The target is a bacterial response regulatory domain-containing protein, and the binder is a nanobody.

Target sequence: MKILLVDDEKELVSTLAERLSLRDIEADWVTSGEEAIQNTESKTYDIAVLDVKMPKIGGIELKKKLEEKNPGLKYIFITGHGSEDDFKAASNEKGAEYYLVKPVNIDDLVIKMKEICLKKEQV

Starting nanobody: QVQLQESGGGLVQPGGSLRLSCAASGTLESIDLVGWYRQAPGKERELVASIISSGRIIYAESVEGRFTISRDNVKNTLYLQMNSLKPEDTAMYYCRDIFEDSWGQGTQVTVSS

This is the structural model for those sequences.
Amino acid sequence: MKILLVDDEKELVSTLAERLSLRDIEADWVTSGEEAIQNTESKTYDIAVLDVKMPKIGGIELKKKLEEKNPGLKYIFITGHGSEDDFKAASNEKGAEYYLVKPVNIDDLVIKMKEICLKKEQV
Amino acid sequence: QVQLQESGGGLVQPGGSLRLSCAASGTLESIDLVGWYRQAPGKERELVASIISSGRIIYAESVEGRFTISRDNVKNTLYLQMNSLKPEDTAMYYCRDIFEDSWGQGTQVTVSS
Repeated sequence: MKILLVDDEKELVSTLAERLSLRDIEADWVTSGEEAIQNTESKTYDIAVLDVKMPKIGGIELKKKLEEKNPGLKYIFITGHGSEDDFKAASNEKGAEYYLVKPVNIDDLVIKMKEICLKKEQV
Repeated sequence: QVQLQESGGGLVQPGGSLRLSCAASGTLESIDLVGWYRQAPGKERELVASIISSGRIIYAESVEGRFTISRDNVKNTLYLQMNSLKPEDTAMYYCRDIFEDSWGQGTQVTVSS
């Protein structure tokens, strides 16, 4: 599976990618919605993990832009600690598979990613 | 309302160079993500290079080290410097505003001996 991680907090997203790599999961990471769109124009991903609150283009708006051009891409939202409004907005977004709260539990994230990939294969 | 117009294509021998230009009718600096695509005969359009407003650049592997994307915000022009051209680079080259999904008309590049 190929993963794109999107979060404006560089140390958080790069560390998450390293921890996924230790579990043999290839993950690219970027720090903005613009970079995410740029990456999806050059690579095909199975799952995008999107931070909800980001400058300029938030995770929900980003998902809407990405799904127009990337029909096979699946989504996981991550919300900030104590961001109940962001959690509510993400849980109401049509087409997202899961939502998680920061700090991210890596083992739970891996389970959710594997569940998404199993669903794609059953189609 | 930004319009894009490519120029600079032509016939060139293998190993040669060309510089493509993409003139923008509006302010190029305001375009968040812009790039070059190409379509070879019988193939689908593919990304060649893209640049975001902050300056981050992505190249296709097939052109990395040989092509350079750049922009001049004063001239409102996006460039593609193509060096060490190969016959497989033969294609129609397009400039695209990727966020707005707006394409130029294209310029033909032909690499043949």

The site is mostly helical, taking in target Glu34, Glu35, Ile37, Gln38, Asn39, Glu41, Ser42, Lys65 and Lys69, along with strand residue Val30 and loop residues Lys56 and Ile57. Numbering runs sequentially along each chain and follows no antibody scheme. All structures and binding outcomes here are computed, and none is measured. Each mutant is compared with the parent sequence, meaning the best design so far.

## D32L

Binder Asp32, in CDR1, forms a salt bridge with target Lys56 but lies near the like-charged Glu34. What does D32L do?

The mutant ranks higher and becomes the parent sequence. Leu32 only grazes target Glu34 and Ile57, while binder Arg56 gains a salt bridge to Glu35 and binder Phe99 a backbone hydrogen bond to Lys65. Relief from charge repulsion may outweigh the lost pairing with Lys56.

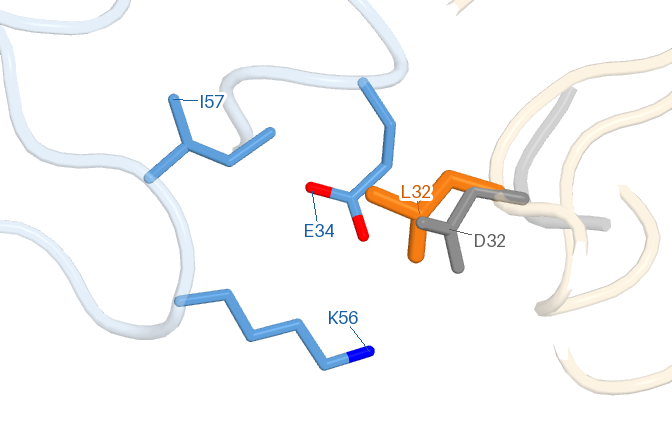
D32L near target Glu34, Lys56 and Ile57, with the old side chain gray, the new one orange and target residues blue. These views use one predicted model apiece and draw its polar contacts as dashes; the description keeps to bonds found in a majority of the models.

## R56N

In CDR2, binder Arg56 lies against target Glu35, pairs with its charge, and hydrogen-bonds to Gln38 and Asn39. How does R56N compare?

Predicted binding is far weaker. Asn56 keeps only the bonds to Gln38, probably because a short, neutral amide lacks arginine's reach and charge.

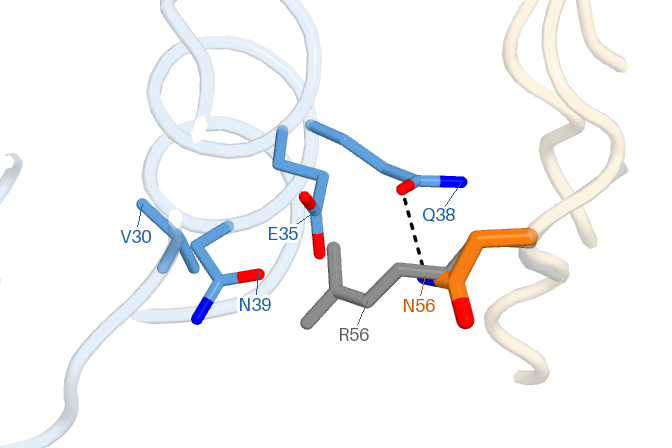
R56N with target Val30, Glu35, Gln38 and Asn39.

## I52P/S53T/F99S

Binder Ile52 (CDR2) rests on target Glu34, Glu35 and Gln38, and Ser53 brushes Glu34 and Lys56. Binder Phe99 (CDR3) contacts Ile37, Ile57 and Lys65. What follows from I52P/S53T/F99S?

The calculation strongly disfavors it and finds no reliable binding arrangement. Proline may distort CDR2, or serine may leave the target's isoleucines uncovered, but the effects cannot be separated.

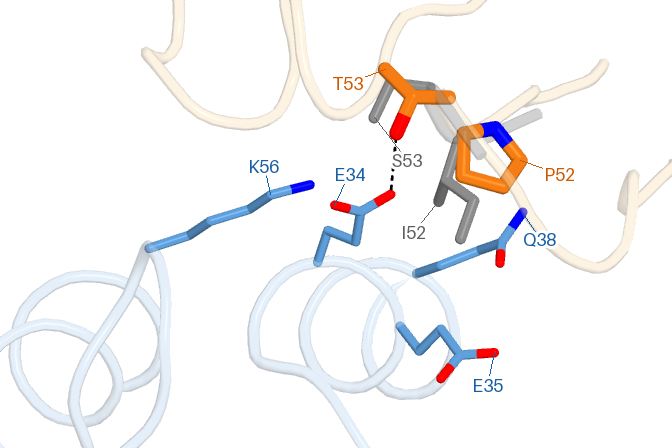
I52P/S53T beside target Glu34, Glu35, Gln38 and Lys56.

## F99I

Binder Phe99 sits against target Ile37, Ile57 and Lys65, with a backbone hydrogen bond to the lysine. What happens when F99I replaces the ring with a branched chain?

Predicted binding is stronger, and F99I joins D32L in the parent sequence. Ile99 retains both isoleucine contacts but loses Lys65. A compact hydrophobic group may fit this patch better, though the contacts alone do not explain the gain.

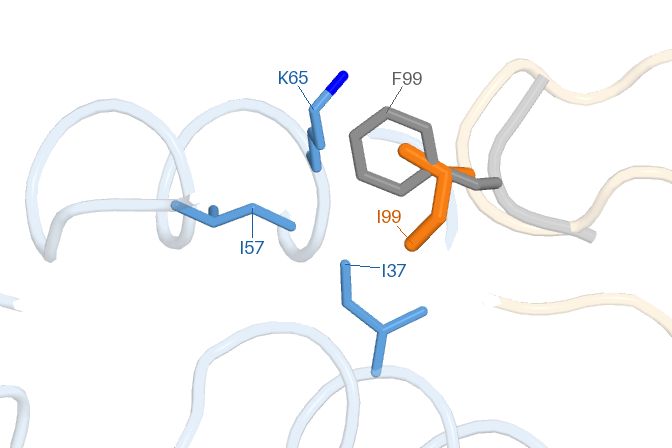
F99I with target Ile37, Ile57 and Lys65.

## I58K

Binder Ile58, in CDR2, leans on target Gln38. Does the positive charge brought by I58K matter?

The ranking is essentially unchanged, so Ile58 stays. Lys58 touches Gln38 and Asn39 without forming a salt bridge, and its hydrocarbon stem may simply stand in for isoleucine. Small contact gains elsewhere come with the loss of binder Leu47's contact with target Ser42.

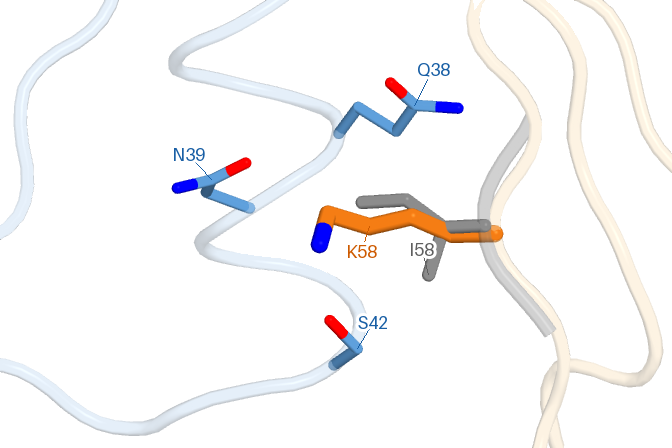
I58K next to target Gln38, Asn39 and Ser42.

## I58P

What if the same binder isoleucine, lying against target Gln38, becomes proline through I58P?

This mutant ranks far lower, and its placement on the target is uncertain. Proline restricts the backbone and has no amide hydrogen to donate, so it may disturb the structure supporting CDR2.

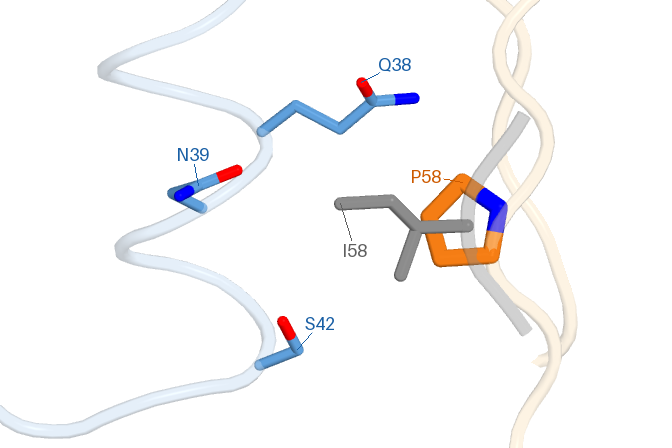
I58P next to target Gln38, Asn39 and Ser42.

## S50M/R56Q/E100D

Binder Ser50 (CDR2) hydrogen-bonds to target Gln38, and Arg56 engages Glu35, Gln38 and Asn39. Binder Glu100 (CDR3) has no lasting contact. How does S50M/R56Q/E100D fare?

It is heavily disfavored by the calculation, which yields no trustworthy complex. Losing both the serine hydroxyl and the arginine plausibly dismantles the bonding around Gln38, although no single mutation can be blamed.

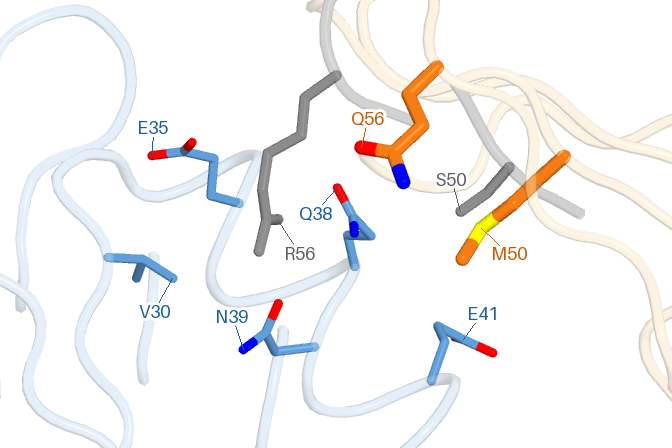
S50M/R56Q among target Val30, Glu35, Gln38, Asn39 and Glu41.

## I99G

Binder Ile99 covers target Ile37 and Ile57. What is the effect of removing its side chain with I99G?

Predicted binding becomes much weaker. Gly99 leaves both isoleucines and just skims Lys69, and binder Asp101 loses its salt bridge to that lysine. New hydrogen bonds from binder Ser53 to Glu34 and binder Ile98 to Lys69 do not compensate, suggesting that the patch needs hydrophobic cover.

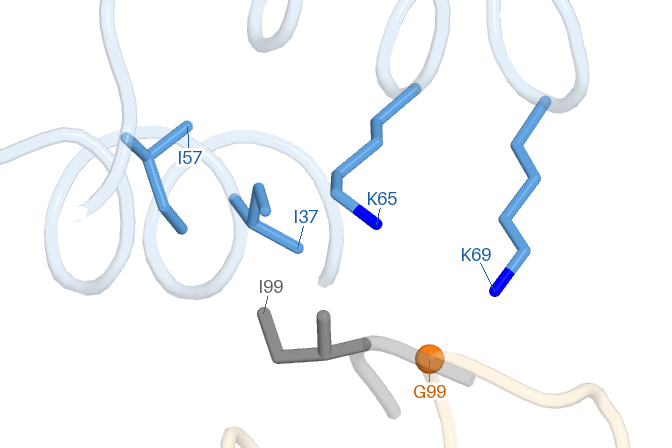
I99G with target Ile37, Ile57, Lys65 and Lys69.

## I58S/E100D/D101Y

Binder Ile58 touches target Gln38, Glu100 has no regular partner, and Asp101 (CDR3) forms a salt bridge with target Lys69. Where does I58S/E100D/D101Y rank?

It ranks far below the parent sequence. Ser58 still meets Gln38 and Asp100 remains unengaged, while Tyr101 rests against Lys69 without pairing charges. The salt bridge from binder Arg96 to target Glu41 also disappears. These two lost bridges are a likely cost, though the mutations are not isolated.

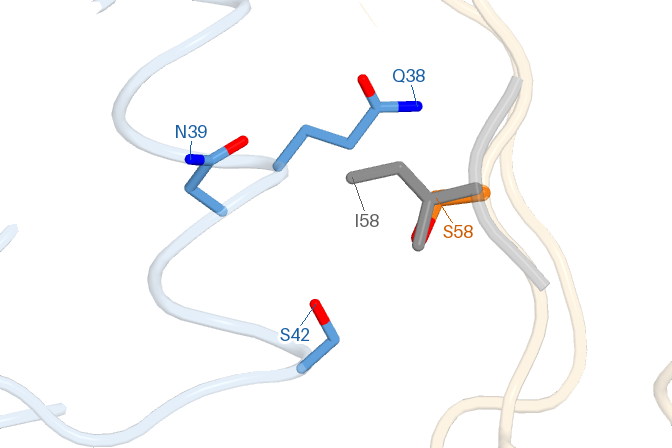
I58S beside target Gln38, Asn39 and Ser42.

## L33M/I58Q/I99T

Binder Leu33 (CDR1) nestles against target Ile37 and Gln38, Ile58 against Gln38, and Ile99 against Ile37 and Ile57. What comes of L33M/I58Q/I99T?

Predicted binding is much weaker, with no dependable docked structure. Both of these binder contacts with Ile37 change at once, one becoming more flexible and the other more polar. That may loosen the hydrophobic center, but the individual contributions are unknown.

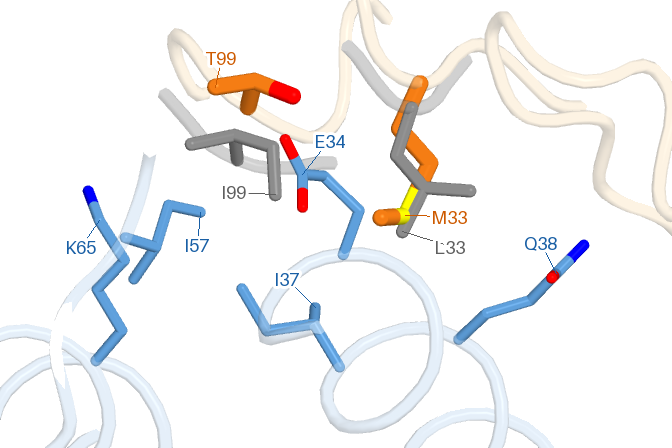
L33M/I99T with target Glu34, Ile37, Gln38, Ile57 and Lys65.

## I58H

How does the calculation treat I58H, which puts a polar ring where binder Ile58 meets target Gln38?

It disfavors the mutant. His58 keeps the Gln38 contact and adds a hydrogen bond to Ser42, while binder Leu47 loses touch with that serine. Leu47 does the same in the neutral I58K mutant, so the contacts leave the drop unexplained.

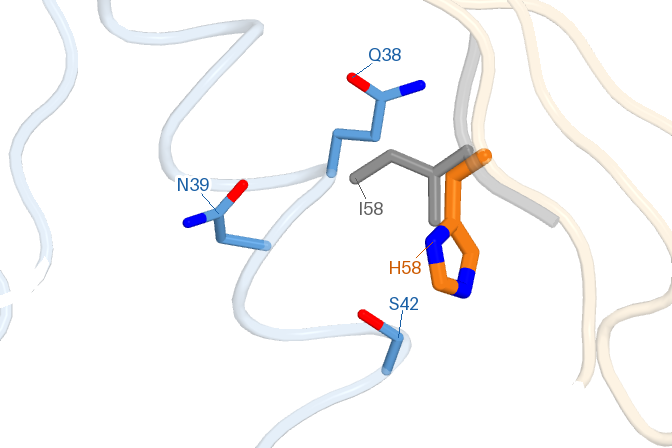
I58H near target Gln38, Asn39 and Ser42.

## D101T

Binder Asp101 pairs with the positive charge of target Lys69. What does D101T do by itself?

The mutant ranks lower. Thr101 finds no consistent partner, and binder Arg96 again loses its bridge to target Glu41. Both bridges also vanish in the mutant carrying Tyr101, so the aspartate may help position Arg96 as well as attract Lys69.

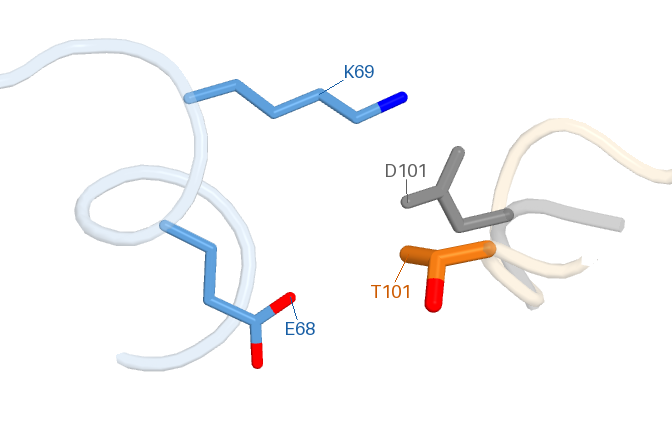
D101T beside target Glu68 and Lys69.

## L33Q

Binder Leu33 lies against target Ile37 and Gln38. What results from L33Q, which introduces a polar side chain of similar size?

Predicted binding is far weaker, and the nanobody cannot be placed with confidence. An amide is probably a poor neighbor for Ile37, where burial would cost it its hydrogen bonds to water.

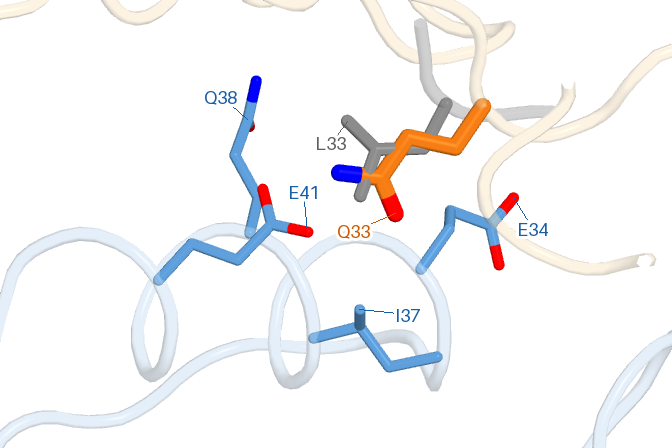
L33Q among target Glu34, Ile37, Gln38 and Glu41.

## L33R/S50R/I52V

Binder Leu33 contacts target Ile37 and Gln38, Ser50 hydrogen-bonds to Gln38, and Ile52 rests on Glu34, Glu35 and Gln38. How does this acidic surface respond to L33R/S50R/I52V?

The ranking falls sharply, and no convincing binding mode emerges. Despite the nearby glutamates, two long, charged side chains may crowd Ile37 and Gln38. The valine's share cannot be judged.

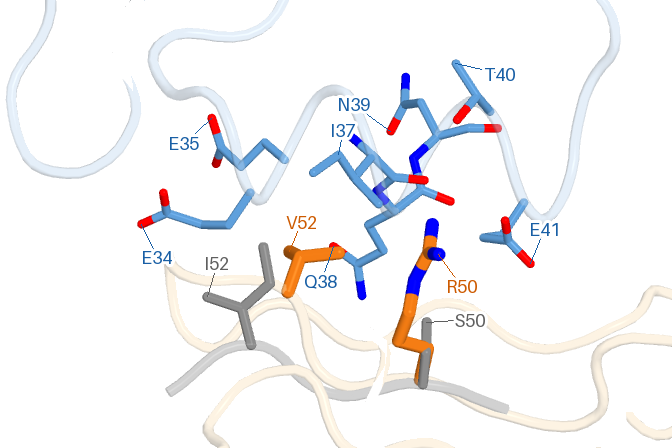
I52V/S50R laid onto the earlier design's pose, with target Glu34, Glu35, Ile37, Gln38 and Glu41.

## L28I/I52T/S53Q

Binder Leu28 (CDR1) and Ser53 make no persistent contacts, while Ile52 touches target Glu34, Glu35 and Gln38. How does L28I/I52T/S53Q compare?

The calculation favors it, and all three mutations enter the parent sequence. Ile28 stays out of the interface, Thr52 touches only Glu34, and Gln53 hydrogen-bonds to target Lys56. Binder Leu32 also settles against Glu34. Glutamine's longer reach may help, but the credit belongs to the set.

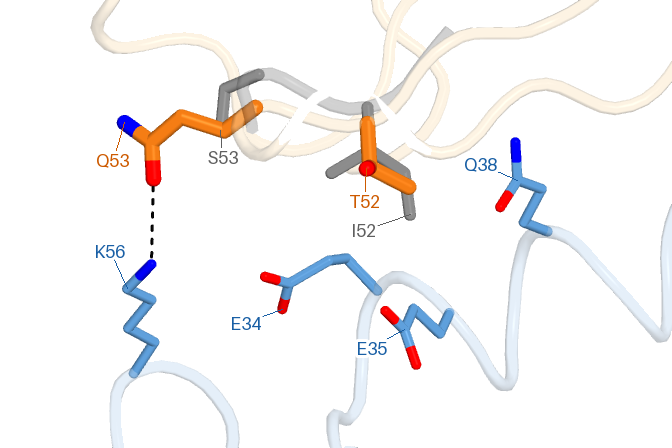
I52T/S53Q with target Glu34, Glu35, Gln38 and Lys56.

## I98Y

Binder Ile98, in CDR3, sits against target Glu41. What does an aromatic ring do here in I98Y?

Predicted binding is weaker. Tyr98 still touches Glu41, but binder Leu47 loses that residue, and binder Ile99 loses Glu34 and Ile37. The bulkier side chain seems to push its neighbors off the helix.

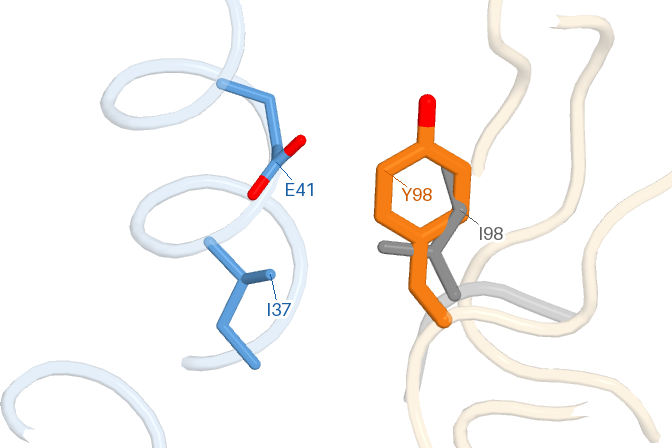
I98Y beside target Ile37 and Glu41.

## T52H

Binder Thr52 contacts target Glu34. Where does T52H leave the design?

It ranks much lower. His52 reaches both Glu34 and Glu35, yet binder Leu32 parts from Ile57 and binder Ile99 from Ile37. The ring may wedge the surfaces apart, trading away hydrophobic contacts.

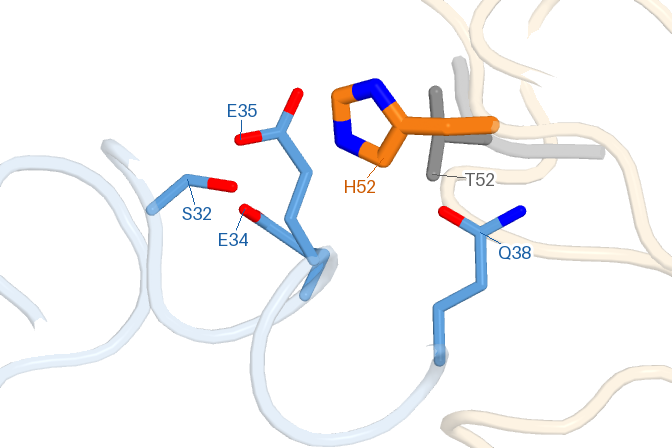
T52H near target Ser32, Glu34, Glu35 and Gln38.

## What the predictions favor

The best design carries L28I/D32L/I52T/S53Q/F99I. It ranks far above the starting nanobody, and its interface is modelled with confidence.

Final sequence: QVQLQESGGGLVQPGGSLRLSCAASGTIESILLVGWYRQAPGKERELVASITQSGRIIYAESVEGRFTISRDNVKNTLYLQMNSLKPEDTAMYYCRDIIEDSWGQGTQVTVSS

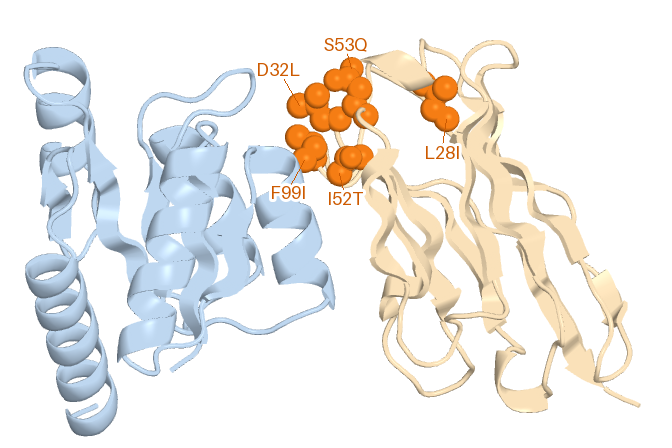
The final complex, with the target pale blue, the binder pale orange and side chains that differ from the start as orange spheres.

The predictions favor aliphatic cover for target Ile37 and Ile57, supplied by binder Leu32, Leu33 and Ile99. Around this center, target Gln38 takes hydrogen bonds from binder Ser50 and Arg56, and the long arginine also reaches Glu35 and Asn39. Binder Arg96 and Asp101 provide opposite charges for target Glu41 and Lys69, while framework residues Tyr37 and Leu47 also engage Glu41. Binder Thr52 and Gln53 suit target Glu34 and Lys56, though their benefit is seen only together with Ile28. Binder position 58 accepts isoleucine or lysine.

On the binder, the calculations argue against an acid at 32 beside target Glu34, glutamine at 33, glycine at 99, shortening Arg56 and neutralizing Asp101. They also disfavor histidine at 52, tyrosine at 98, and proline or histidine at 58. An added contact is no assurance of stronger predicted binding, especially when hydrophobic contact with target Ile37 is lost in exchange.